Design review of a nanobody against a Pseudomonas DUF1652 protein

The target is a DUF1652 domain-containing protein from an unclassified Pseudomonas.

Target sequence: MFLSALELRNIVESSFLPKRCQCTLSPDLSMTVKVYSDRETDHLDLMVTGINAKHLNGCREINDLIAGLRSEMQHREANRPLHPDRKAL

Starting nanobody, numbered sequentially rather than by an antibody scheme: QVQLQESGGGLVQPGGSLRLSCTASESDVVILEAGWYRQISGKERELVARIDPLEDKTDYSDSVKGRFTITRDNTKNTVYLQMNSLKRGDTAVYYCNARLLPPSGVEDIWGQGTQVTVSS

Structure prediction before any mutation:
């Protein structure tokens, strides 16, 4: 179904819109996903490395990954402490 | 399906050291966040140490700062707790907790626990 590296990366990256997402895939099918903050330039809301992409062969597997990444991003947003020092300037 | 296995507990004299290990049962999982908790007999489970490798952050309870160190083995599914300068008050069952990303989505899992006893 989704067989090319380019197609897989495009699906993952588009799943986080409007947030910017960079998905990279190494030759050994190890995947890295970065989701950038839409409020703070060059800050990451999520970065996960070492994802095994060998079994991302169908819609179910890809949807499960995306749901897991979104769940983790939400968890981290909910638990992010206030950052008083840099913004006060 | 994914399980956490603790090891490294045991009996040690005051001032001694132990190293706890917590290993995920499947090798293709990503550790998103992990920690060690302990339950002293008759008390509620309390945080000991926690590691967030994505933000490169560690957190320790005040009672263990400077004596315990939490680390994670990159690319391996294992988290460690190095416990130095052990005191009788460190006697407890130690539990590993981890948030994992296996192929089937995010899982938050507890280990079975390992006993640490500090006694002379």
């Amino acid at each position: 179904m989704f067989l090319s590296a380019l197609e897989l990366r495009n699906i993952v990256e588009s799943s986080f819109l409007p947030k910017r997402c960079q998905c990279t895939l190494s030759p050994d099918l190890s995947m890295t996903v970065k989701v950038y903050s839409d409020r703070e330039t060059d800050h990451l809301d999520l970065m996960v490395t070492g994802i095994n992409a060998k079994h991302l062969n169908g819609c179910r597997e890809i949807n499960d990954l995306i749901a897991g990444l979104r769940s983790e991003m939400q968890h981290r947003e909910a638990n992010r402490p206030l950052h008083p020092d840099r913004k006060a300037l | 399906q994914v399980q956490l296995q603790e090891s490294g507990g045991g009996l040690v004299q005051p001032g001694g050291s132990l190293r706890l290990s917590c290993t995920a049962s499947e090798s293709d999982v990503v550790i998103l966040e992990a920690g060690w908790y302990r339950q002293i007999s008759g008390k509620e489970r309390e945080l000991v140490a926690r590691i967030d490798p994505l933000e490169d952050k560690t957190d320790y309870s005040d009672s263990v700062k400077g004596r315990f160190t939490i680390t994670r083995d990159n690319t391996k599914n294992t988290v460690y707790l190095q416990m130095n300068s052990l005191k009788r008050g460190d006697t407890a069952v130690y539990y590993c907790n981890a948030r994992l990303l296996p192929p089937s989505g995010v899982e938050d899992i507890w280990g079975q626990g390992t006993q640490v006893t500090v006694s002379s």

All structures and binding effects described here are computed predictions, not measurements.

The first trial makes the swap Pro102→Thr in the binder's CDR3, where the proline has no lasting contact with the target. The predicted verdict is an improved binder, and this becomes the working design. The nanobody settles differently, but threonine makes no lasting contact either. Removing proline's backbone constraint may let the loop sit more comfortably.

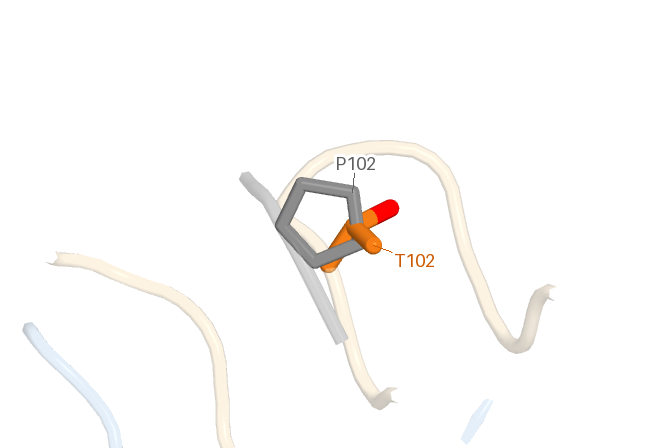
Pro102→Thr, with no target residue near enough to draw; close-ups show old side chains in gray, new ones in orange and target residues in blue. Only one of the repeated predictions is pictured each time, with dashes for its possible hydrogen bonds; the description keeps to bonds found in a majority of the models.

The next trial pairs Asp28→Leu in CDR1 with Asp59→Val in CDR2. Asp28 rests against the target's Asn52, while Asp59 has no regular partner. With both in the working design, predicted binding is greatly weakened. The binder repositions, with Leu28 against the target's His55 and Val59 grazing its Leu82. Leucine may be a poor substitute beside a polar asparagine, but the two swaps cannot be separated.

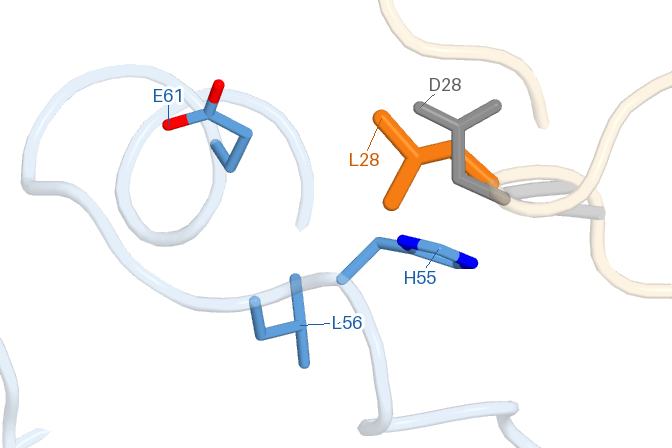
Asp28→Leu with target His55, Leu56 and Glu61, the old binder superimposed on the new pose.

Asp28→His changes only the binder residue that meets target Asn52. Its predicted effect on binding, judged against the working design, is a reduction. Like leucine, histidine ends up against target His55. The binder moves, and its Val106 leaves target Gly68, although its Arg72 gains a hydrogen bond to target Thr49. Both replacements suggest that the small, polar aspartate helps keep CDR1 in place.

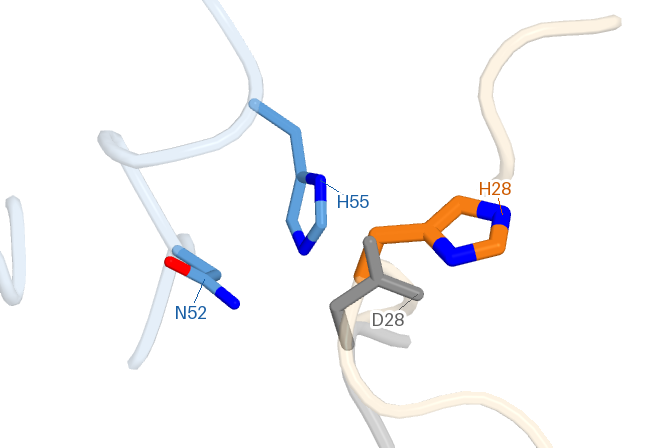
Asp28→His with target Asn52 and His55.

Val106→Ala shortens a CDR3 side chain that lies against Gly68 in the target's helix. In this binder, the swap is predicted to impair binding. Alanine only brushes target Glu72, and in the altered pose binder Asp28 loses target Asn52. Glycine leaves an exposed patch on a helix, which valine is probably large enough to cover and alanine is not.

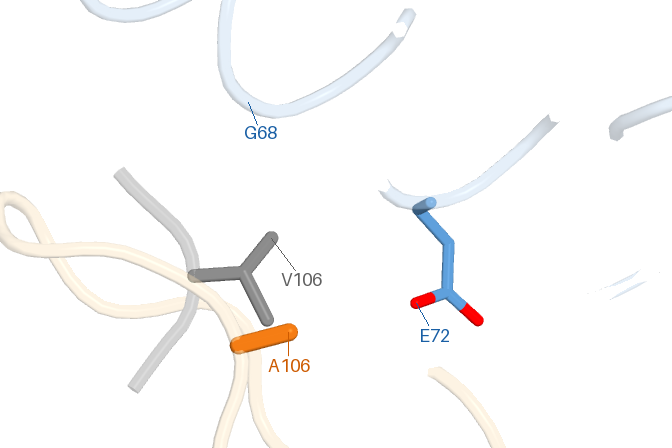
Val106→Ala with target Gly68 and Glu72.

Arg99→Tyr replaces a CDR3 arginine that forms a salt bridge with target Glu72 and leans on target His75. There is reason to expect much weaker binding. The variant has no reliably modelled placement, so its contacts are unknown. Tyrosine has no positive charge to offer Glu72, which is the likely problem.

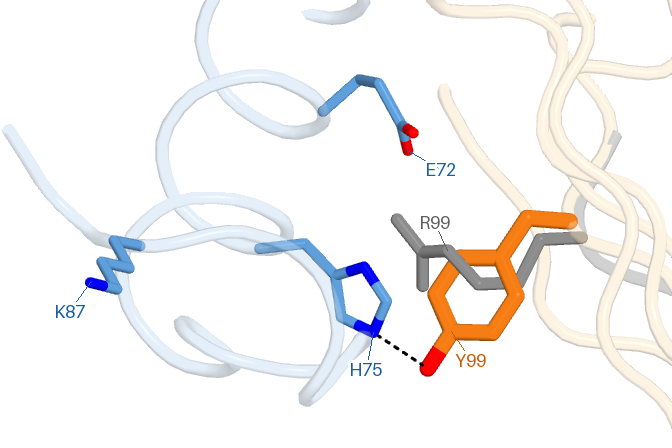
Arg99→Tyr with target Glu72, His75 and Lys87.

Glu33→Val alters a CDR1 residue that only skims target His75. The predicted verdict is a roughly equivalent binder, and the swap is not kept. Valine is just as marginal, skimming target Arg76, so the glutamate's charge appears to contribute little.

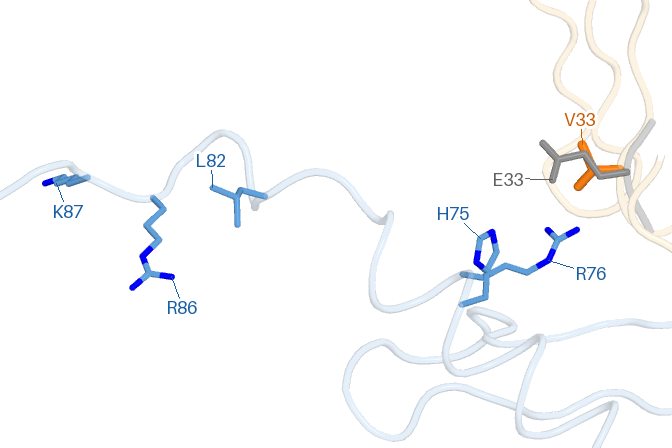
Glu33→Val with target His75, Arg76, Leu82, Arg86 and Lys87.

Arg99→Gln and Ser104→Arg come together in CDR3. Arg99 engages target Glu72 and His75, while Ser104 has no settled contact. When both enter the working design, predicted binding is severely weakened, and no dependable pose emerges. Glutamine, like tyrosine, cannot form the salt bridge. That could account for the loss, though the swap at 104 is not tested separately.

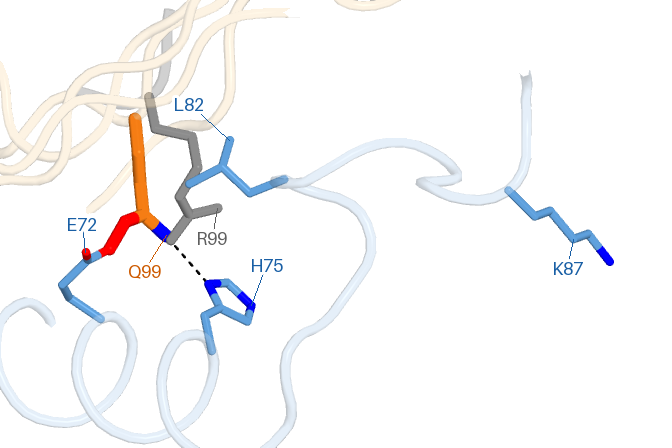
Arg99→Gln with target Glu72, His75, Leu82 and Lys87.

Leu101→Tyr changes a CDR3 residue that touches both Ile51 on the target's strand and Gly68 on its helix. The computed effect on binding is a large reduction. The binder cannot be placed with any certainty. The space between strand and helix plausibly suits an aliphatic side chain better than a long ring with a polar tip.

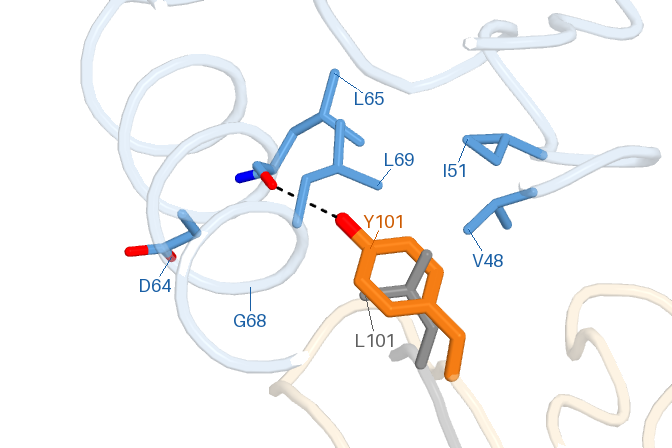
Leu101→Tyr with target Val48, Ile51, Asp64, Leu65, Gly68 and Leu69.

Asp108→Glu lengthens a CDR3 residue that makes no sustained target contact. The swap is predicted to have essentially no effect on binding and is set aside. Glutamate keeps the charge and also finds no partner, which probably explains the indifference.

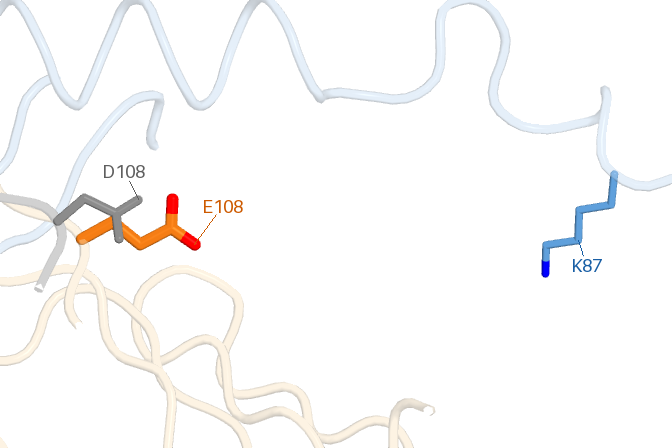
Asp108→Glu with target Lys87.

Leu54→Phe enlarges a CDR2 side chain that touches target Met47, Val48 and Arg76. There is reason to expect stronger binding, and Phe54 joins Thr102 in the working design. Of those partners, phenylalanine keeps only Met47, so the contacts alone do not explain the gain. An aromatic face may simply fit methionine's flexible, sulfur-containing side chain better.

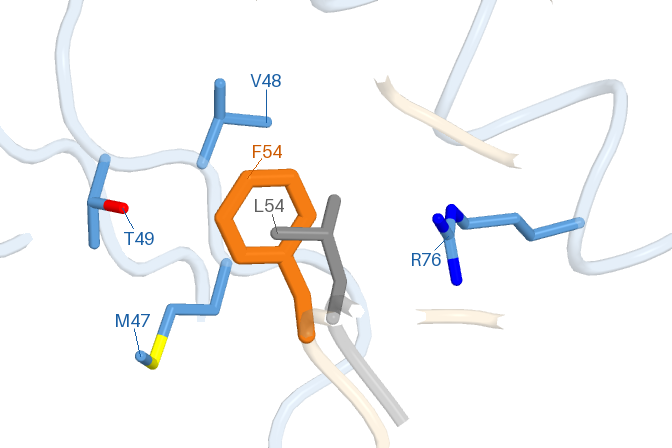
Leu54→Phe with target Met47, Val48, Thr49 and Arg76.

Phe54→Gly removes the binder's ring from target Met47. The predicted verdict is an impaired binder. Glycine hardly reaches Met47, and as the binder moves, its Val30 loses target Val48 and its Glu33 approaches the like-charged target Glu72. Hydrophobic bulk at 54 seems to steady the neighboring CDR1 as well.

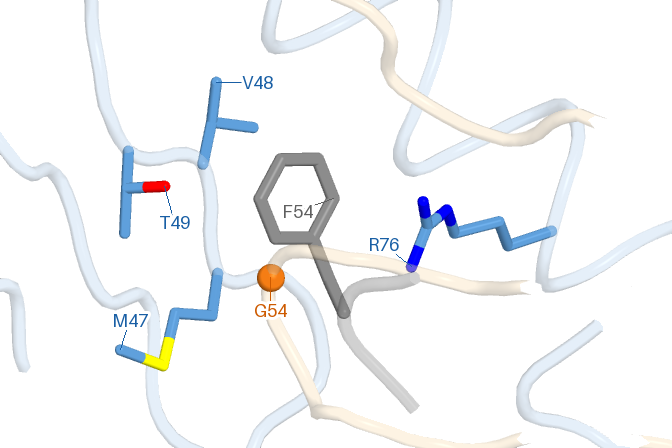
Phe54→Gly with target Met47, Val48, Thr49 and Arg76.

Asp52→Leu and Asp59→Arg both alter CDR2. Binder Asp52 forms a salt bridge with target Arg76, while Asp59 now grazes target Leu82. With the pair in the working design, predicted binding is far weaker, and the pose is too uncertain to read. Losing the salt bridge is a plausible cause, but a new positive charge near this arginine-bearing part of the target could also contribute.

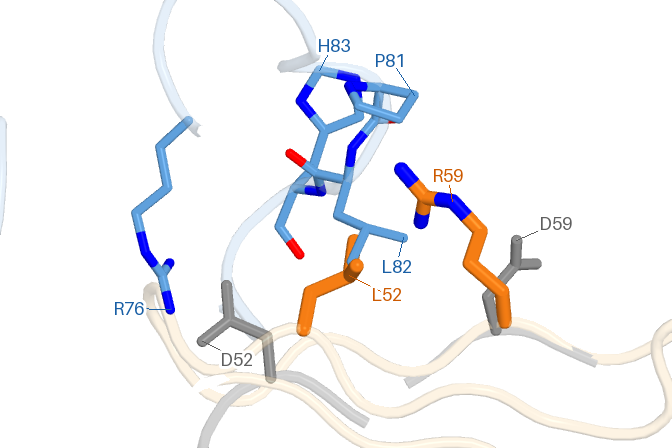
Asp52→Leu and Asp59→Arg with target Arg76, Pro81, Leu82 and His83, the variant superimposed on the earlier design's pose.

Leu32→Thr changes a CDR1 residue that sits against target Val48 and Glu72 and makes a backbone hydrogen bond to target Arg76. The predicted effect on binding is a large reduction. Threonine keeps that bond and the Glu72 contact, and even adds a hydrogen bond to Glu72, but it no longer reaches Val48. The polar gain apparently cannot make up for the lost hydrophobic fit.

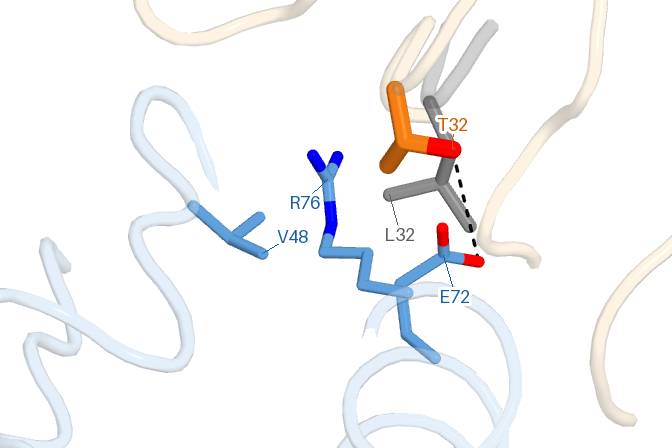
Leu32→Thr with target Val48, Glu72 and Arg76.

Phe54→Gly returns alongside Thr58→Ala in CDR2. Phe54 covers target Met47, while Thr58 has no persistent target contact. Together they are predicted to impair binding severely. Neither new residue holds on to the target, and CDR1 is disturbed as it is with Gly54 alone. The larger loss suggests an added cost from Ala58, which the contacts do not explain.

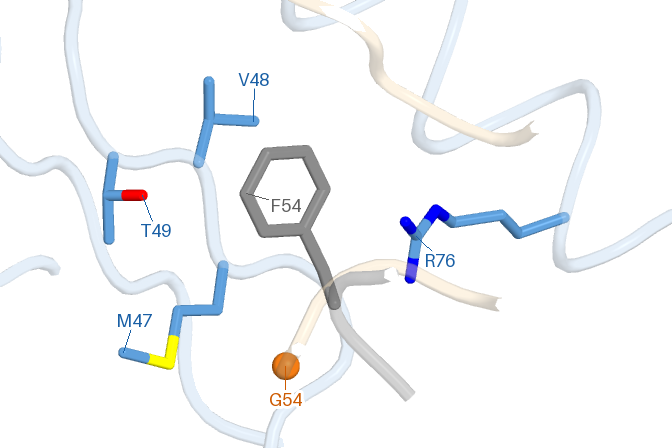
Phe54→Gly with target Met47, Val48, Thr49 and Arg76.

Leu32→Phe and Glu33→Tyr put neighboring rings into CDR1. Leu32 spans target Val48 and Glu72, and Glu33 now brushes target Leu82. There is reason to expect much weaker binding. Phe32 keeps leucine's contacts and adds target Leu69, while Tyr33 skims target Arg76. However, the binder is displaced, with its Val30 leaving target Val48 and its Leu101 trading target Ile51 for Leu65. The added bulk may pry it off the strand, though neither swap can be singled out.

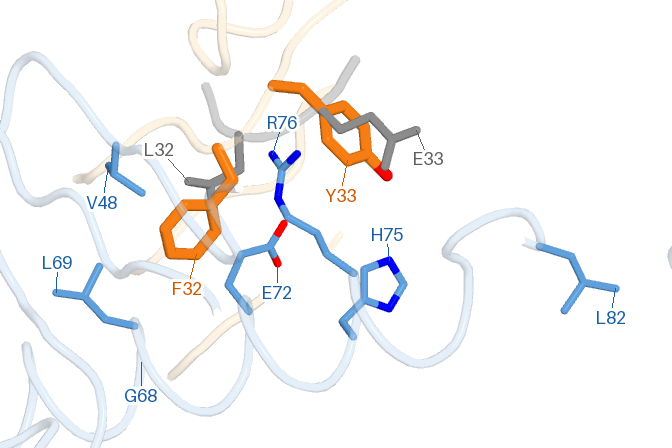
Leu32→Phe and Glu33→Tyr with target Val48, Gly68, Leu69, Glu72, His75, Arg76 and Leu82.

Ser104→Arg is next combined with Gly105→Ser in CDR3. Ser104 now lightly touches target Asp64, and Gly105 has no stable contact. When both enter the working design, predicted binding improves, and both are kept. The pose adjusts, but Arg104 still only grazes Asp64 and Ser105 has no partner. A loose charge attraction or a less flexible loop might help, but the contacts establish neither, and the credit belongs to the pair.

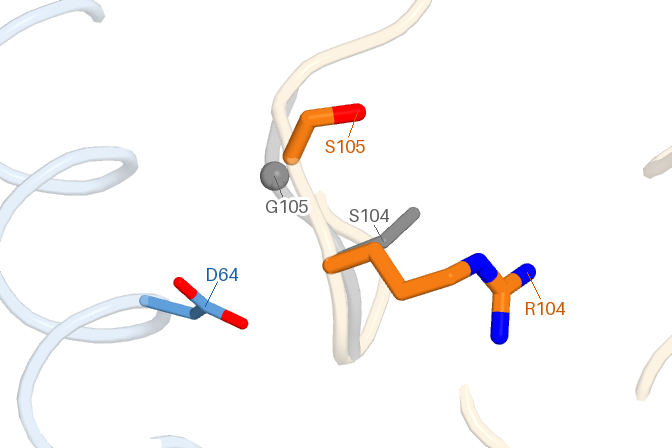
Ser104→Arg and Gly105→Ser with target Asp64.

Glu55→Asp shortens a CDR2 residue at the fringe of target Arg76. The predicted effect on binding is a reduction. Aspartate brushes target Arg80 instead, and in the new pose binder Arg104 forms a salt bridge with target Asp64 but also nears the like-charged target Arg60. Glutamate's extra reach may matter, although these mixed changes give no clear explanation.

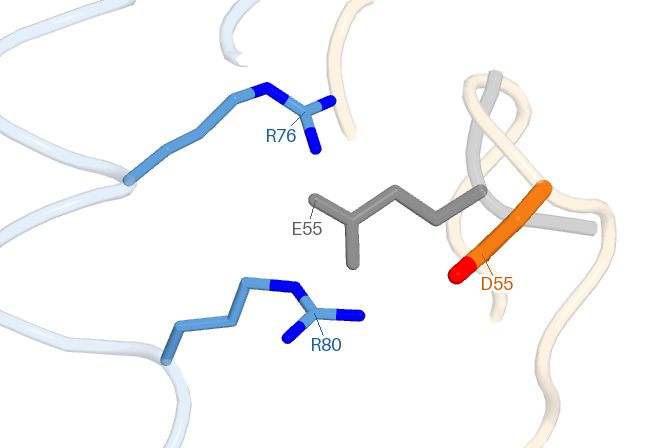
Glu55→Asp with target Arg76 and Arg80.

Phe54→Asp in CDR2 and Leu101→Ser in CDR3 replace the binder residues that meet target Met47 and target Ile51 and Gly68, respectively. The pair is predicted to impair binding greatly, and no trustworthy pose results. Both swaps put small polar groups against nonpolar surfaces, so either could be responsible.

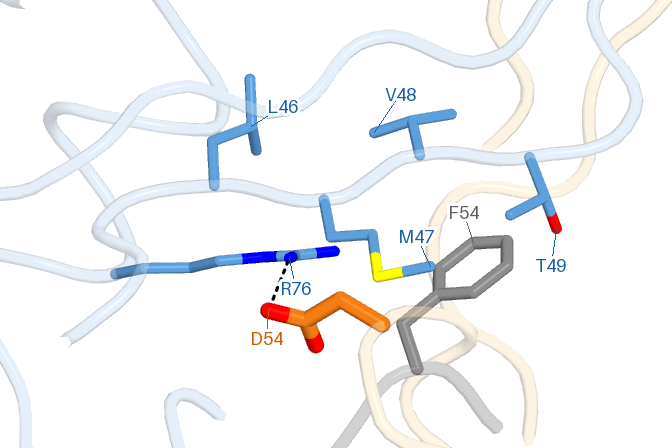
Phe54→Asp with target Leu46, Met47, Val48, Thr49 and Arg76.

Leu101→Ser alone changes the binder's contact with target Ile51 and Gly68 while leaving Phe54 in place. There is reason to expect far weaker binding, again without a well-defined pose. This swap thus suffices for a large loss, leaving the cost of Asp54 unknown. With serine and tyrosine both faring badly, the site seems to need leucine's size and hydrophobicity together.

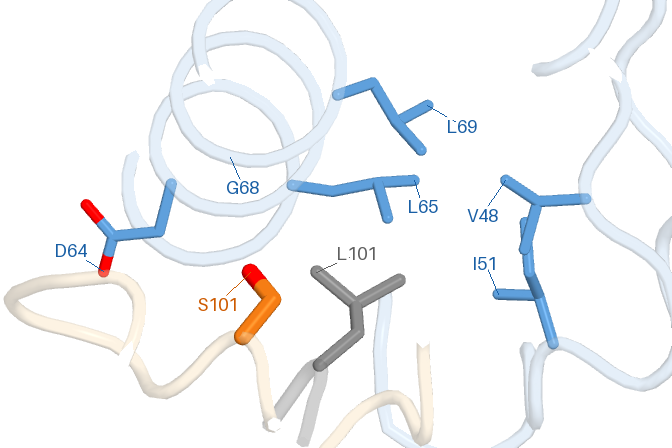
Leu101→Ser with target Val48, Ile51, Asp64, Leu65, Gly68 and Leu69.

The best design overall carries Leu54→Phe, Pro102→Thr, Ser104→Arg and Gly105→Ser. It is predicted to bind far better than the starting nanobody, with a confidently modelled interface.

Final sequence: QVQLQESGGGLVQPGGSLRLSCTASESDVVILEAGWYRQISGKERELVARIDPFEDKTDYSDSVKGRFTITRDNTKNTVYLQMNSLKRGDTAVYYCNARLLTPRSVEDIWGQGTQVTVSS

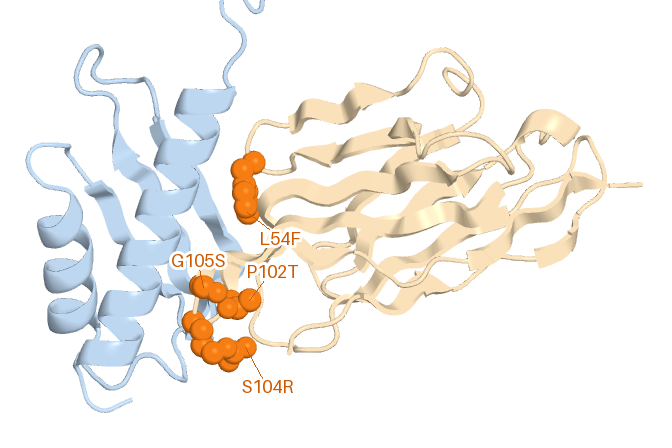
The whole final complex, with the target in pale blue, the binder in pale orange and side chains that differ from the start as orange spheres.

The predictions favor a binder that lays hydrophobic side chains across the target's strand and the helix beside it. Binder Leu32 spans target Val48 and Glu72, and binder Leu101 spans target Ile51 and Gly68, with no tested variant at either position matching leucine. Binder Val106 covers target Gly68 better than alanine, and an aromatic ring at binder position 54 suits target Met47. Binder Val30, never varied, also rests on target Val48 and Ile51.

Around this core, the predictions favor complementary polar groups. Binder Arg99 pairs with target Glu72 and hydrogen-bonds to target His75, and binder Asp28 hydrogen-bonds to target Asn52. Binder Asp52 pairs with target Arg76, though it is only tested in a double swap. Glutamate is preferred over aspartate at binder position 55.

The predictions argue against neutralizing the salt bridges, making the leucines small and polar, or crowding their sites with rings, and an extra hydrogen bond or salt bridge does not guarantee a gain. Binder positions 33 and 108 tolerate the single swaps tried. The CDR3 stretch holding Thr102, Arg104 and Ser105 looks the most promising place to explore, since changes there improve predicted binding with little direct contact.